# Mutating a nanobody against a bacterial Rieske domain-containing protein

The starting design is a 122-residue nanobody that sets all three of its CDR loops against a patch made mostly of β-strands on its target, a bacterial Rieske domain-containing protein. All structures and outcomes here are computed predictions rather than measurements, and real binding may differ.

Target sequence: MSVDVGALDDFVVGEPRQLHVADKVLVGVRIDDEVFVLDDRCSHEEFPLSEGTVDLYSCEIECARHGAMFRLRDGEPMSLPATKPVGYYEVAIRDGRVEVFVP

Starting nanobody: QVQLQESGGGLVQAGGSLRLSCAVSGSIFRIYLMDWYRQAPGKQRELVASLDLYGRTEYADSVKGRFTITRDNAKNTVYLQMNSLKPEDTAVYYCHALARLSPDTQIGYDYWGQGTQVTVSS

A model of the two together, with the target as the first chain:
């Protein structure tokens, strides 16, 4: 079902934001007028992606511990040492609010 | 463009069953959820059943155990199976979808059908 995680305007472009949605800890990243939501744990290690660095050009987030890159649009690993995707979650923006759909 | 078309409404005796259908046509990238709402004369429109893209369902308390929402993705169609109908279920039933039209934007759009009348007689 969907959960309202805040106004789009409250997301700072390029600044990862930790989100607590139901029983999940997620990270939200705004680029332009989109917000991408992934599991907040790097798939290679359990380090929070919300502490990582966003590359706005490539639309990727870097895990701070080992530098693994993940594509924000679908959670796919883009660099070693990560070889498995992180979970990604569908988002709808509606009336200026960010809604996250979780299984 | 995007259209929602309800069918399956009608007159039924109390205790009977009906199945409503809602077909979605037009160019859509992703449907986030499809819902059924209803509105009886003199009352506010209320959510009846919801089905999201992960297959999770929610129901109004007044219909739990009697109504079931399902989806046929191949036909882009959602159904509302209404069993054990009561006179208080009499209403116009509206299909609603929240949909994304393009992979290039996350803006969600609300689409509504024109409604189908369900009348449950005593």
């Amino acid at each position: 079902m969907s959960v309202d995680v805040g106004a789009l305007d409250d997301f700072v472009v390029g600044e990862p934001r930790q989100l607590h949605v139901a029983d999940k800890v997620l990270v939200g990243v705004r680029i332009d007028d989109e917000v991408f939501v992934l599991d907040d744990r790097c798939s290679h290690e359990e380090f929070p992606l919300s502490e990582g660095t966003v590359d706005l050009y490539s639309c990727e987030i870097e895990c701070a511990r080992h530098g693994a890159m993940f594509r924000l649009r679908d959670g796919e690993p883009m660099s070693l040492p990560a070889t498995k995707p992180v979970g990604y979650y569908e988002v709808a923006i509606r009336d200026g609010r960010v809604e996250v759909f979780v299984p | 463009q995007v259209q929602l078309q309800e069918s399956g409404g009608g007159l039924v005796q109390a205790g009977g069953s009906l199945r409503l259908s809602c077909a979605v046509s037009g160019s859509i990238f992703r449907i986030y959820l499809m819902d059924w709402y209803r509105q009886a004369p003199g009352k506010q429109r209320e959510l009846v059943a919801s089905l999201d893209l992960y297959g999770r369902t929610e129901y109004a308390d007044s219909v739990k155990g009697r109504f079931t929402i399902t989806r046929d993705n191949a036909k882009n169609t959602v159904y509302l199976q209404m069993n054990s109908l009561k006179p208080e279920d009499t209403a116009v039933y509206y299909c609603h979808a929240l949909a994304r039209l393009s992979p290039d934007t996350q803006i969600g759009y609300d689409y509504w059908g024109q409604g189908t009348q369900v009348t449950v007689s005593s």

Residues are numbered sequentially along each chain, not by an antibody scheme. The binder's Tyr32 and Leu33 in CDR1 and Leu53 and Tyr54 in CDR2 gather around target Phe101, and CDR2 also reaches the target's two ends, Met1 and Pro103. In CDR3, Gln106 and Gly108 pair backbone to backbone with target Ile93, while Leu98 rests on target Arg94. Salt bridges join binder Arg30 and Arg100 to target Glu90, and binder Asp110 to target Arg94.

Each candidate is made from the working design, the best so far, and compared with it.

## Y32M + R100Y

Binder Tyr32 lies against target Val91, Ala92 and Phe101 and hydrogen-bonds to the Val91 backbone, while binder Arg100 pairs with target Glu90. Changing them to methionine and tyrosine is predicted to impair binding severely. No reliable complex emerges, and the damage cannot be assigned to either mutation.

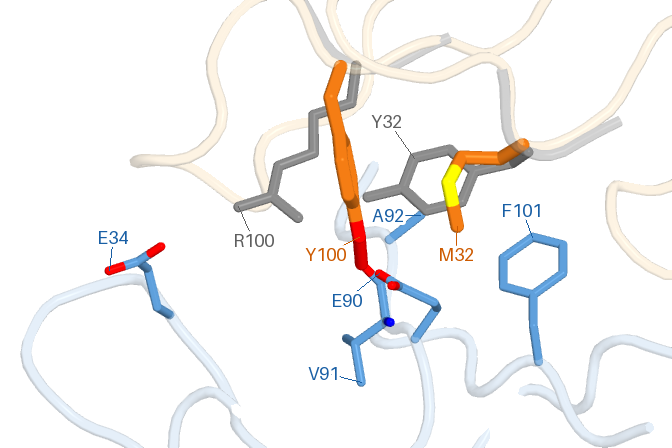
Y32M + R100Y near target Glu90, Val91 and Phe101, with old side chains gray, new ones orange and target residues blue. Here and below, any dashes link polar atoms that lie close in one sampled model; the discussion ignores those that don't recur across predictions.

## L33M

Leu33 in CDR1 touches target Phe101. With methionine here, predicted affinity is essentially unchanged, and the working design keeps leucine. Methionine reaches the same ring, so either hydrophobic side chain seems adequate.

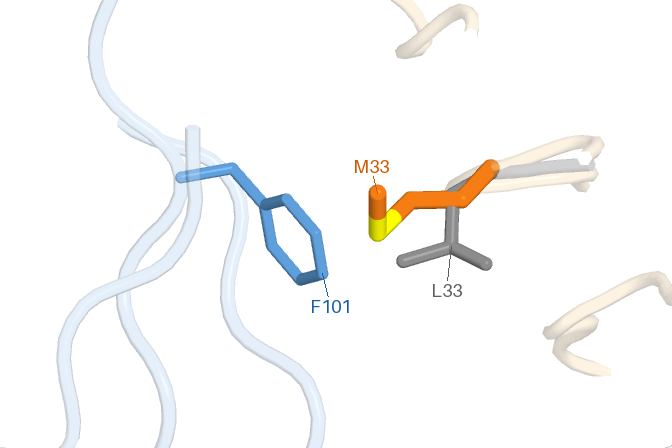
L33M beside target Phe101.

## L98A

Binder Leu98, which rests on target Arg94, is cut back to alanine. This candidate is predicted to bind far more weakly. Its placement is uncertain, but a lone methyl group probably leaves a gap where leucine covered the arginine's aliphatic stem.

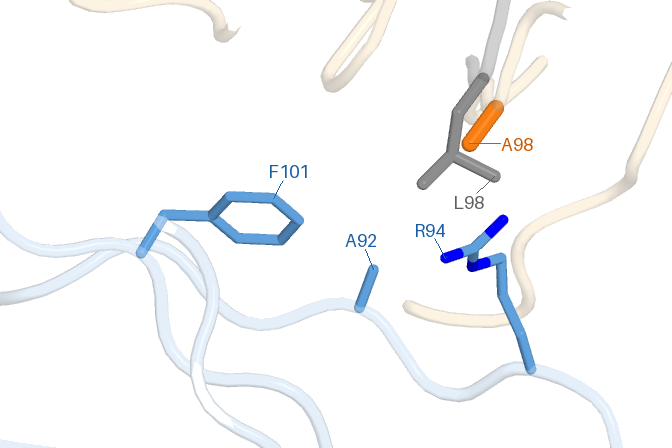
L98A with target Ala92, Arg94 and Phe101.

## T105G + Q106T

Binder Thr105 only grazes target Glu34. Its neighbor Gln106 contacts target Glu34, Val91 and Ile93 and hydrogen-bonds to the backbones of Val35 and Ile93. The glycine and threonine pair comes out far behind in the prediction, with no dependable docking. Threonine may be too short to replace glutamine, or glycine may loosen the loop; the effects are not separated.

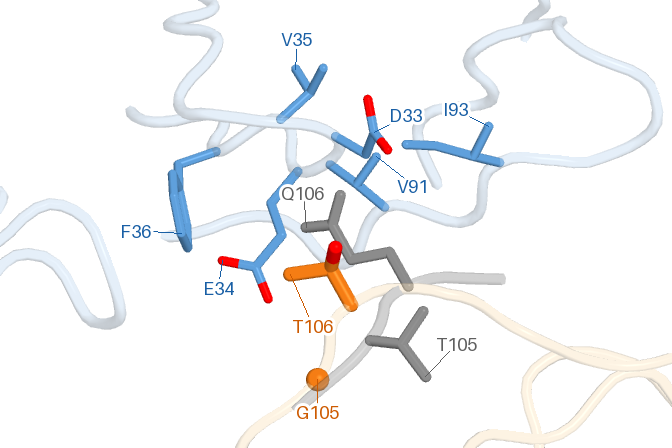
T105G + Q106T with target Glu34, Val35, Val91 and Ile93.

## R100P

Proline replaces binder Arg100, a salt-bridge partner of target Glu90. The mutation is predicted to be harmless, though no gain, and is not kept. Proline makes no lasting contact, binder Arg30 also lets go of Glu90, and binder Tyr54 loses its hydrogen bond to target Phe101. New packing of binder Asp52 on Phe101 and Tyr54 on Glu90 may compensate, or these salt bridges may simply contribute little.

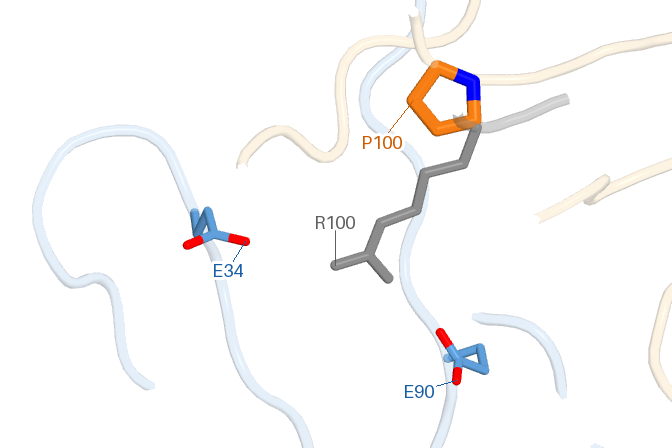
R100P with target Glu34 and Glu90.

## I107P

Binder Ile107, in only light contact with target Ile93, becomes proline. Predicted affinity is much lower, and the binding mode is unresolved. Because the flanking residues both hydrogen-bond to the Ile93 backbone, proline's constrained ring plausibly distorts that strand-like pairing.

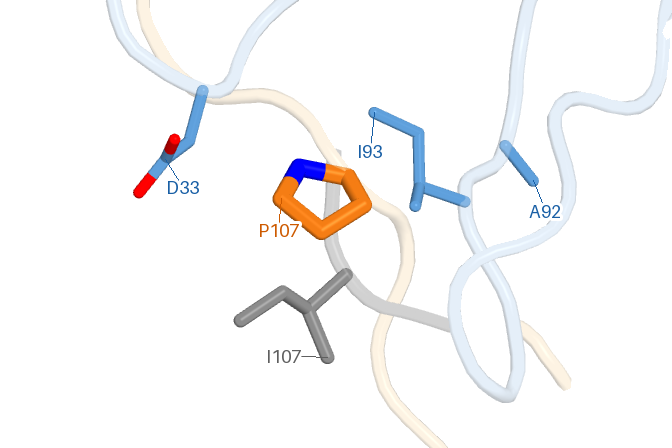
I107P with target Asp33, Ala92 and Ile93.

## Y54E

Binder Tyr54 stretches across target Phe101, Val102 and Pro103 and hydrogen-bonds to the backbones of Glu90 and Phe101. Glutamate here is predicted to impair binding greatly. There is no trustworthy structure to inspect, but the mutation probably costs the ring's broad packing and brings a like charge toward target Glu90.

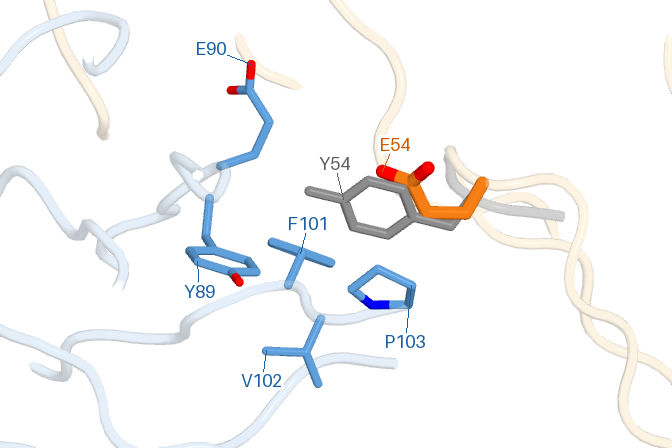
Y54E with target Glu90, Phe101, Val102 and Pro103.

## L98I

Binder Leu98, on target Arg94, is exchanged for its isomer isoleucine. The candidate is predicted to bind more weakly. Isoleucine still meets Arg94, but binder Leu33 loses touch with target Phe101. Branching closer to the backbone may fit less well and shift the surrounding side chains.

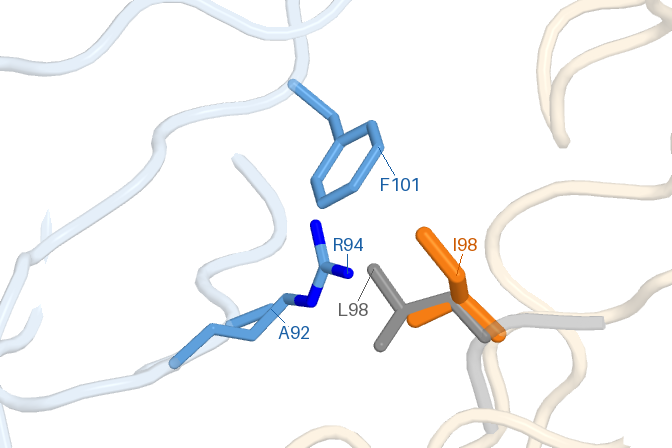
L98I with target Ala92, Arg94 and Phe101.

## Y32R + D104F

Arginine replaces binder Tyr32 over target Val91, Ala92 and Phe101, and phenylalanine replaces binder Asp104, which just brushes target Glu34. Together they are predicted to be very harmful, and the nanobody finds no convincing position. A charge on that nonpolar patch is a plausible cause, although this pair cannot establish it.

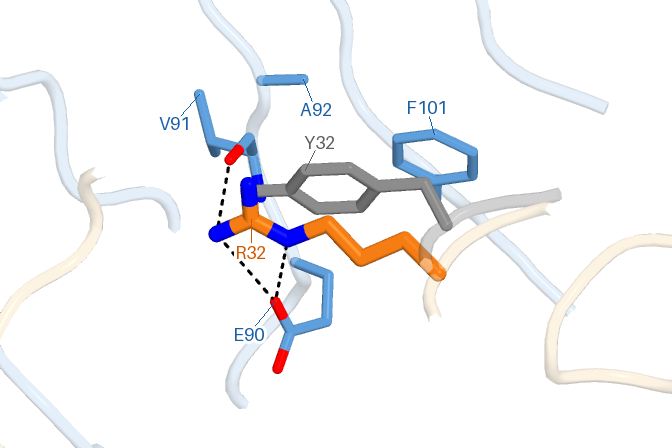
Y32R with target Glu90, Val91, Ala92 and Phe101.

## D104Y

Binder Asp104, at the fringe near target Glu34, now changes alone, to tyrosine. It comes out level in the prediction and is not carried forward. The tyrosine hardly reaches Glu34 either, which suggests a peripheral position. Binder Tyr54 loses its hydrogen bond to the target Glu90 backbone at no evident cost.

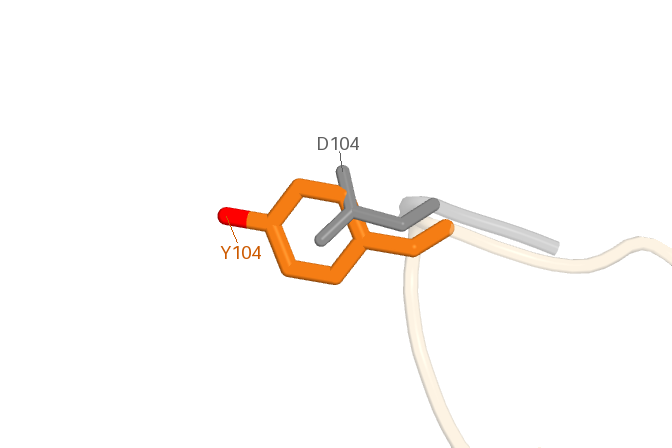
D104Y, with no target residue close enough to be drawn.

## L98Q

Glutamine takes the place of binder Leu98 against target Arg94. Predicted affinity falls steeply, and no well-defined complex forms. Glutamine is about as large as leucine, so the likely trouble is its polar amide in a spot that favors nonpolar surface.

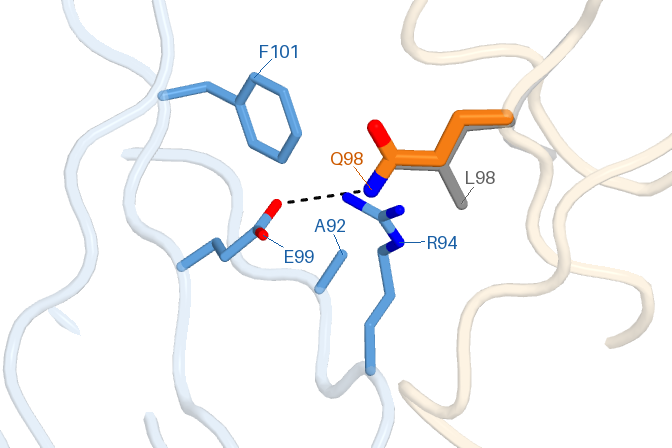
L98Q with target Ala92, Arg94, Glu99 and Phe101.

## Y32L

Leucine replaces binder Tyr32, which contacts target Val91, Ala92 and Phe101 and hydrogen-bonds to the Val91 backbone. This is predicted to improve binding, and Y32L enters the working design.

Leu32 sits against target Glu90, Ala92 and Phe101. The bond to Val91 is gone, as are binder Leu33's contact with Phe101 and binder Tyr54's bond to Glu90. Leucine's shape apparently fits well enough to outweigh those losses.

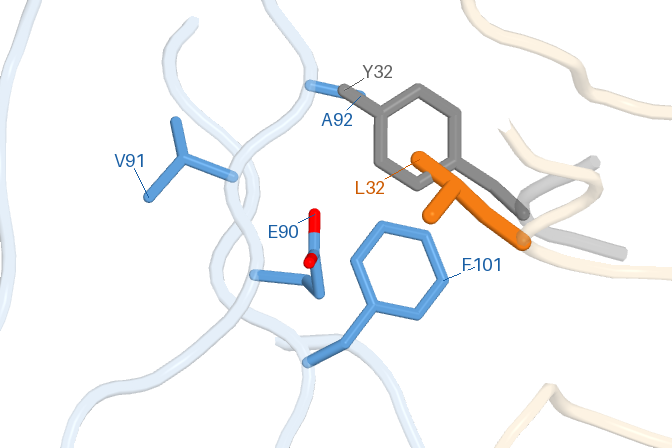
Y32L with target Glu90, Val91, Ala92 and Phe101.

## T105R + D110Y

Binder Thr105, which skims target Glu34, becomes arginine, and binder Asp110, which lies against target Arg94 in a salt bridge, becomes tyrosine. The pair is predicted to bind far more weakly than the working design, and its position on the target is unclear. Losing the charge partner of Arg94 is a reasonable explanation, but the new arginine could also be responsible.

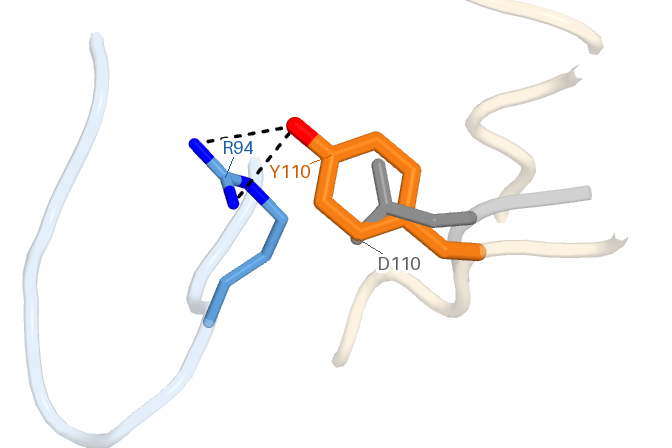
D110Y beside target Arg94.

## L98F

In the working design, binder Leu98 now touches target Phe101 as well as Arg94. Phenylalanine in its place comes out ahead in the prediction, and L98F is carried forward alongside Y32L.

The ring keeps both contacts and extends to target Ala92, which binder Leu32 gives up. A larger, flat, nonpolar side chain probably fills the space between Arg94 and Phe101 more completely. That reading agrees with the losses for small alanine, β-branched isoleucine and polar glutamine.

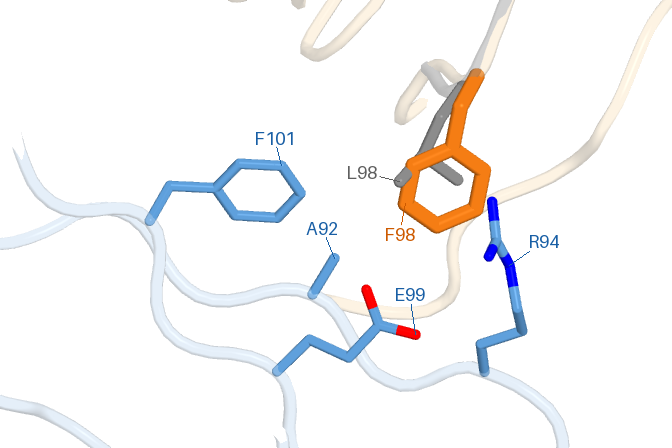
L98F with target Ala92, Arg94, Glu99 and Phe101.

## L53M + I107Y

Methionine replaces binder Leu53, which rests against target Glu90 and Phe101, and tyrosine replaces binder Ile107, which scarcely meets target Ile93. Predicted affinity is higher, and both mutations join the working design.

Met53 has the same partners as the leucine, while Tyr107 makes real packing contact with Ile93. Binder Arg30 stops packing against target Glu90 but keeps its salt bridge. The fuller contact with Ile93 is the more visible change, yet flexible methionine may also settle better, and neither mutation can take the credit alone.

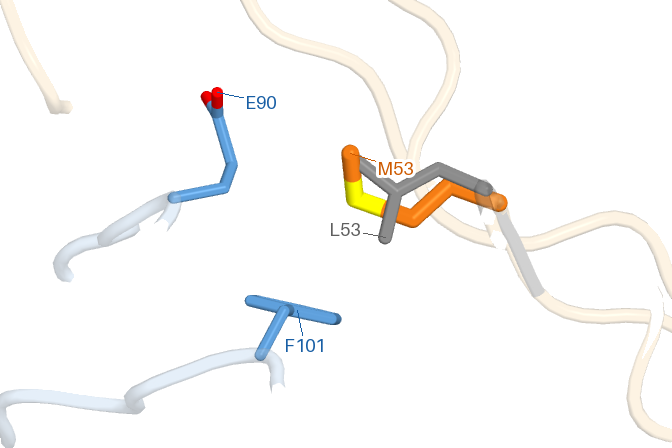
L53M with target Glu90 and Phe101.

## Y107L

Binder Tyr107, lying on target Ile93, is changed to leucine. The prediction shows no appreciable difference in binding, so tyrosine stays. Leucine also rests on Ile93, which suggests that this contact does not depend on an aromatic ring or a hydroxyl group.

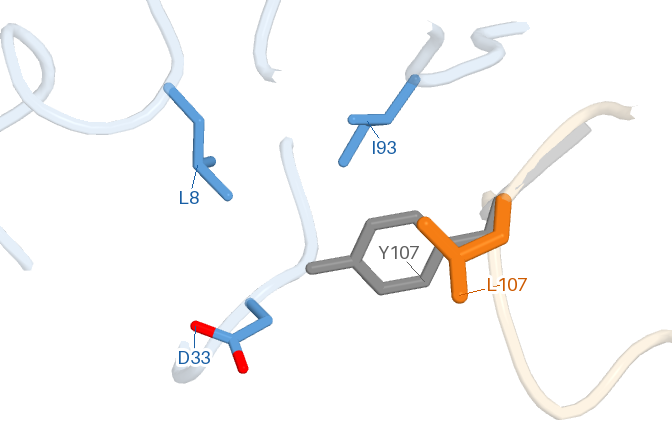
Y107L with target Leu8, Asp33 and Ile93.

## F98L

Binder Phe98, spanning target Ala92, Arg94 and Phe101, returns to leucine. The reversal is predicted to be very harmful. Leucine holds Arg94 and Phe101 but does not reach Ala92. Binder Leu32 trades its contact with target Glu90 for Ala92, and binder Arg30 packs against Glu90 again. These adjustments apparently cannot replace the ring, which still matters with Met53 and Tyr107 present.

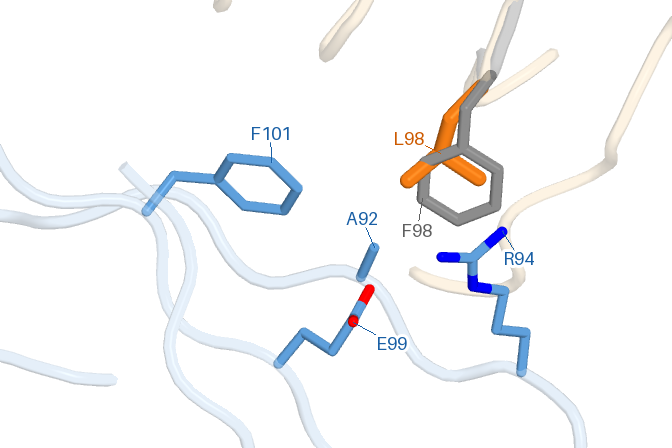
F98L with target Ala92, Arg94, Glu99 and Phe101.

## L32V

Binder Leu32, in contact with target Glu90 and Phe101, is shortened to valine. This candidate comes out far behind in the prediction. Valine retains Phe101 but no longer reaches Glu90. Being hydrophobic seems insufficient here: the position probably needs leucine's extra reach, though not the full bulk of tyrosine.

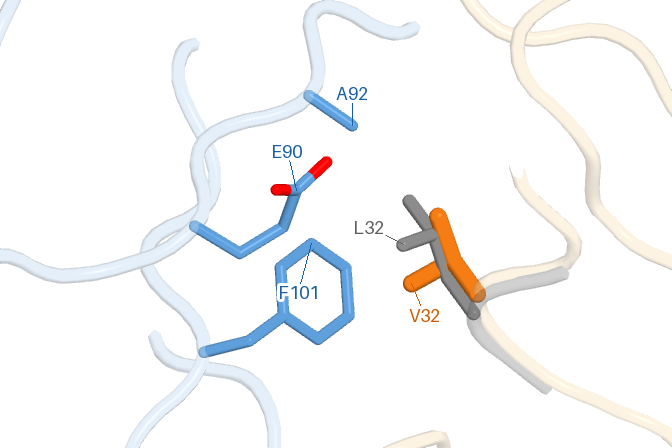
L32V with target Glu90, Ala92 and Phe101.

## Y54K + F98M

Lysine replaces binder Tyr54, which covers target Phe101, Val102 and Pro103 and hydrogen-bonds to the Phe101 backbone. Methionine replaces binder Phe98 on target Ala92, Arg94 and Phe101. The combination is predicted to impair binding severely and yields no reliable arrangement of the two proteins. Removing two rings from around Phe101 probably breaks up the packing there, but the share of each mutation is unknown.

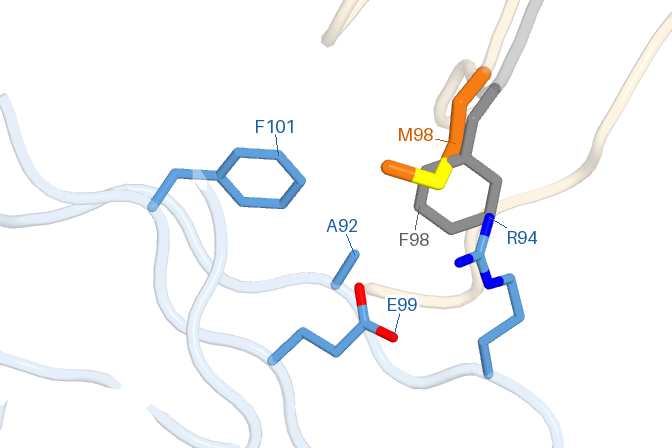
F98M with target Ala92, Arg94, Glu99 and Phe101.

## Y32L + L53M + L98F + I107Y

The best design overall carries these four mutations. It is predicted to bind far more tightly than the starting nanobody, and its interface is modelled with confidence.

Final nanobody: QVQLQESGGGLVQAGGSLRLSCAVSGSIFRILLMDWYRQAPGKQRELVASLDMYGRTEYADSVKGRFTITRDNAKNTVYLQMNSLKPEDTAVYYCHAFARLSPDTQYGYDYWGQGTQVTVSS

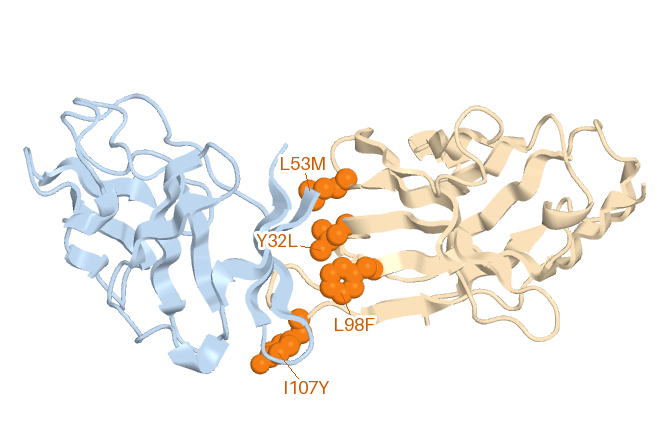
The whole final complex, with the target pale blue, the binder pale orange and the side chains of Y32L + L53M + L98F + I107Y as orange spheres.

## What this target wants from a binder

The predictions favor a closely fitted, mostly nonpolar cluster around target Phe101, built from binder positions 32, 53, 54 and 98. Phenylalanine does best at 98, where it spans target Ala92, Arg94 and Phe101, and leucine does better than tyrosine or valine at 32. Tyr54 covers the target's C-terminal residues and hydrogen-bonds to their backbone. Methionine fits at 53, although its own contribution is not isolated.

They also favor keeping the CDR3 backbone paired with target Ile93 through binder Gln106 and Gly108, with tyrosine or leucine at 107 to pack against that residue. The salt bridge from binder Asp110 to target Arg94 is prudent to retain, though the evidence comes only from a double mutation. Binder positions 33, 100 and 104 look more forgiving, each accepting the one substitution tried there alone.

What the predictions disfavor is a small, polar or β-branched side chain at binder position 98, one as short as valine at 32, a charged residue in place of Tyr54, and proline at 107 in the middle of the backbone pairing.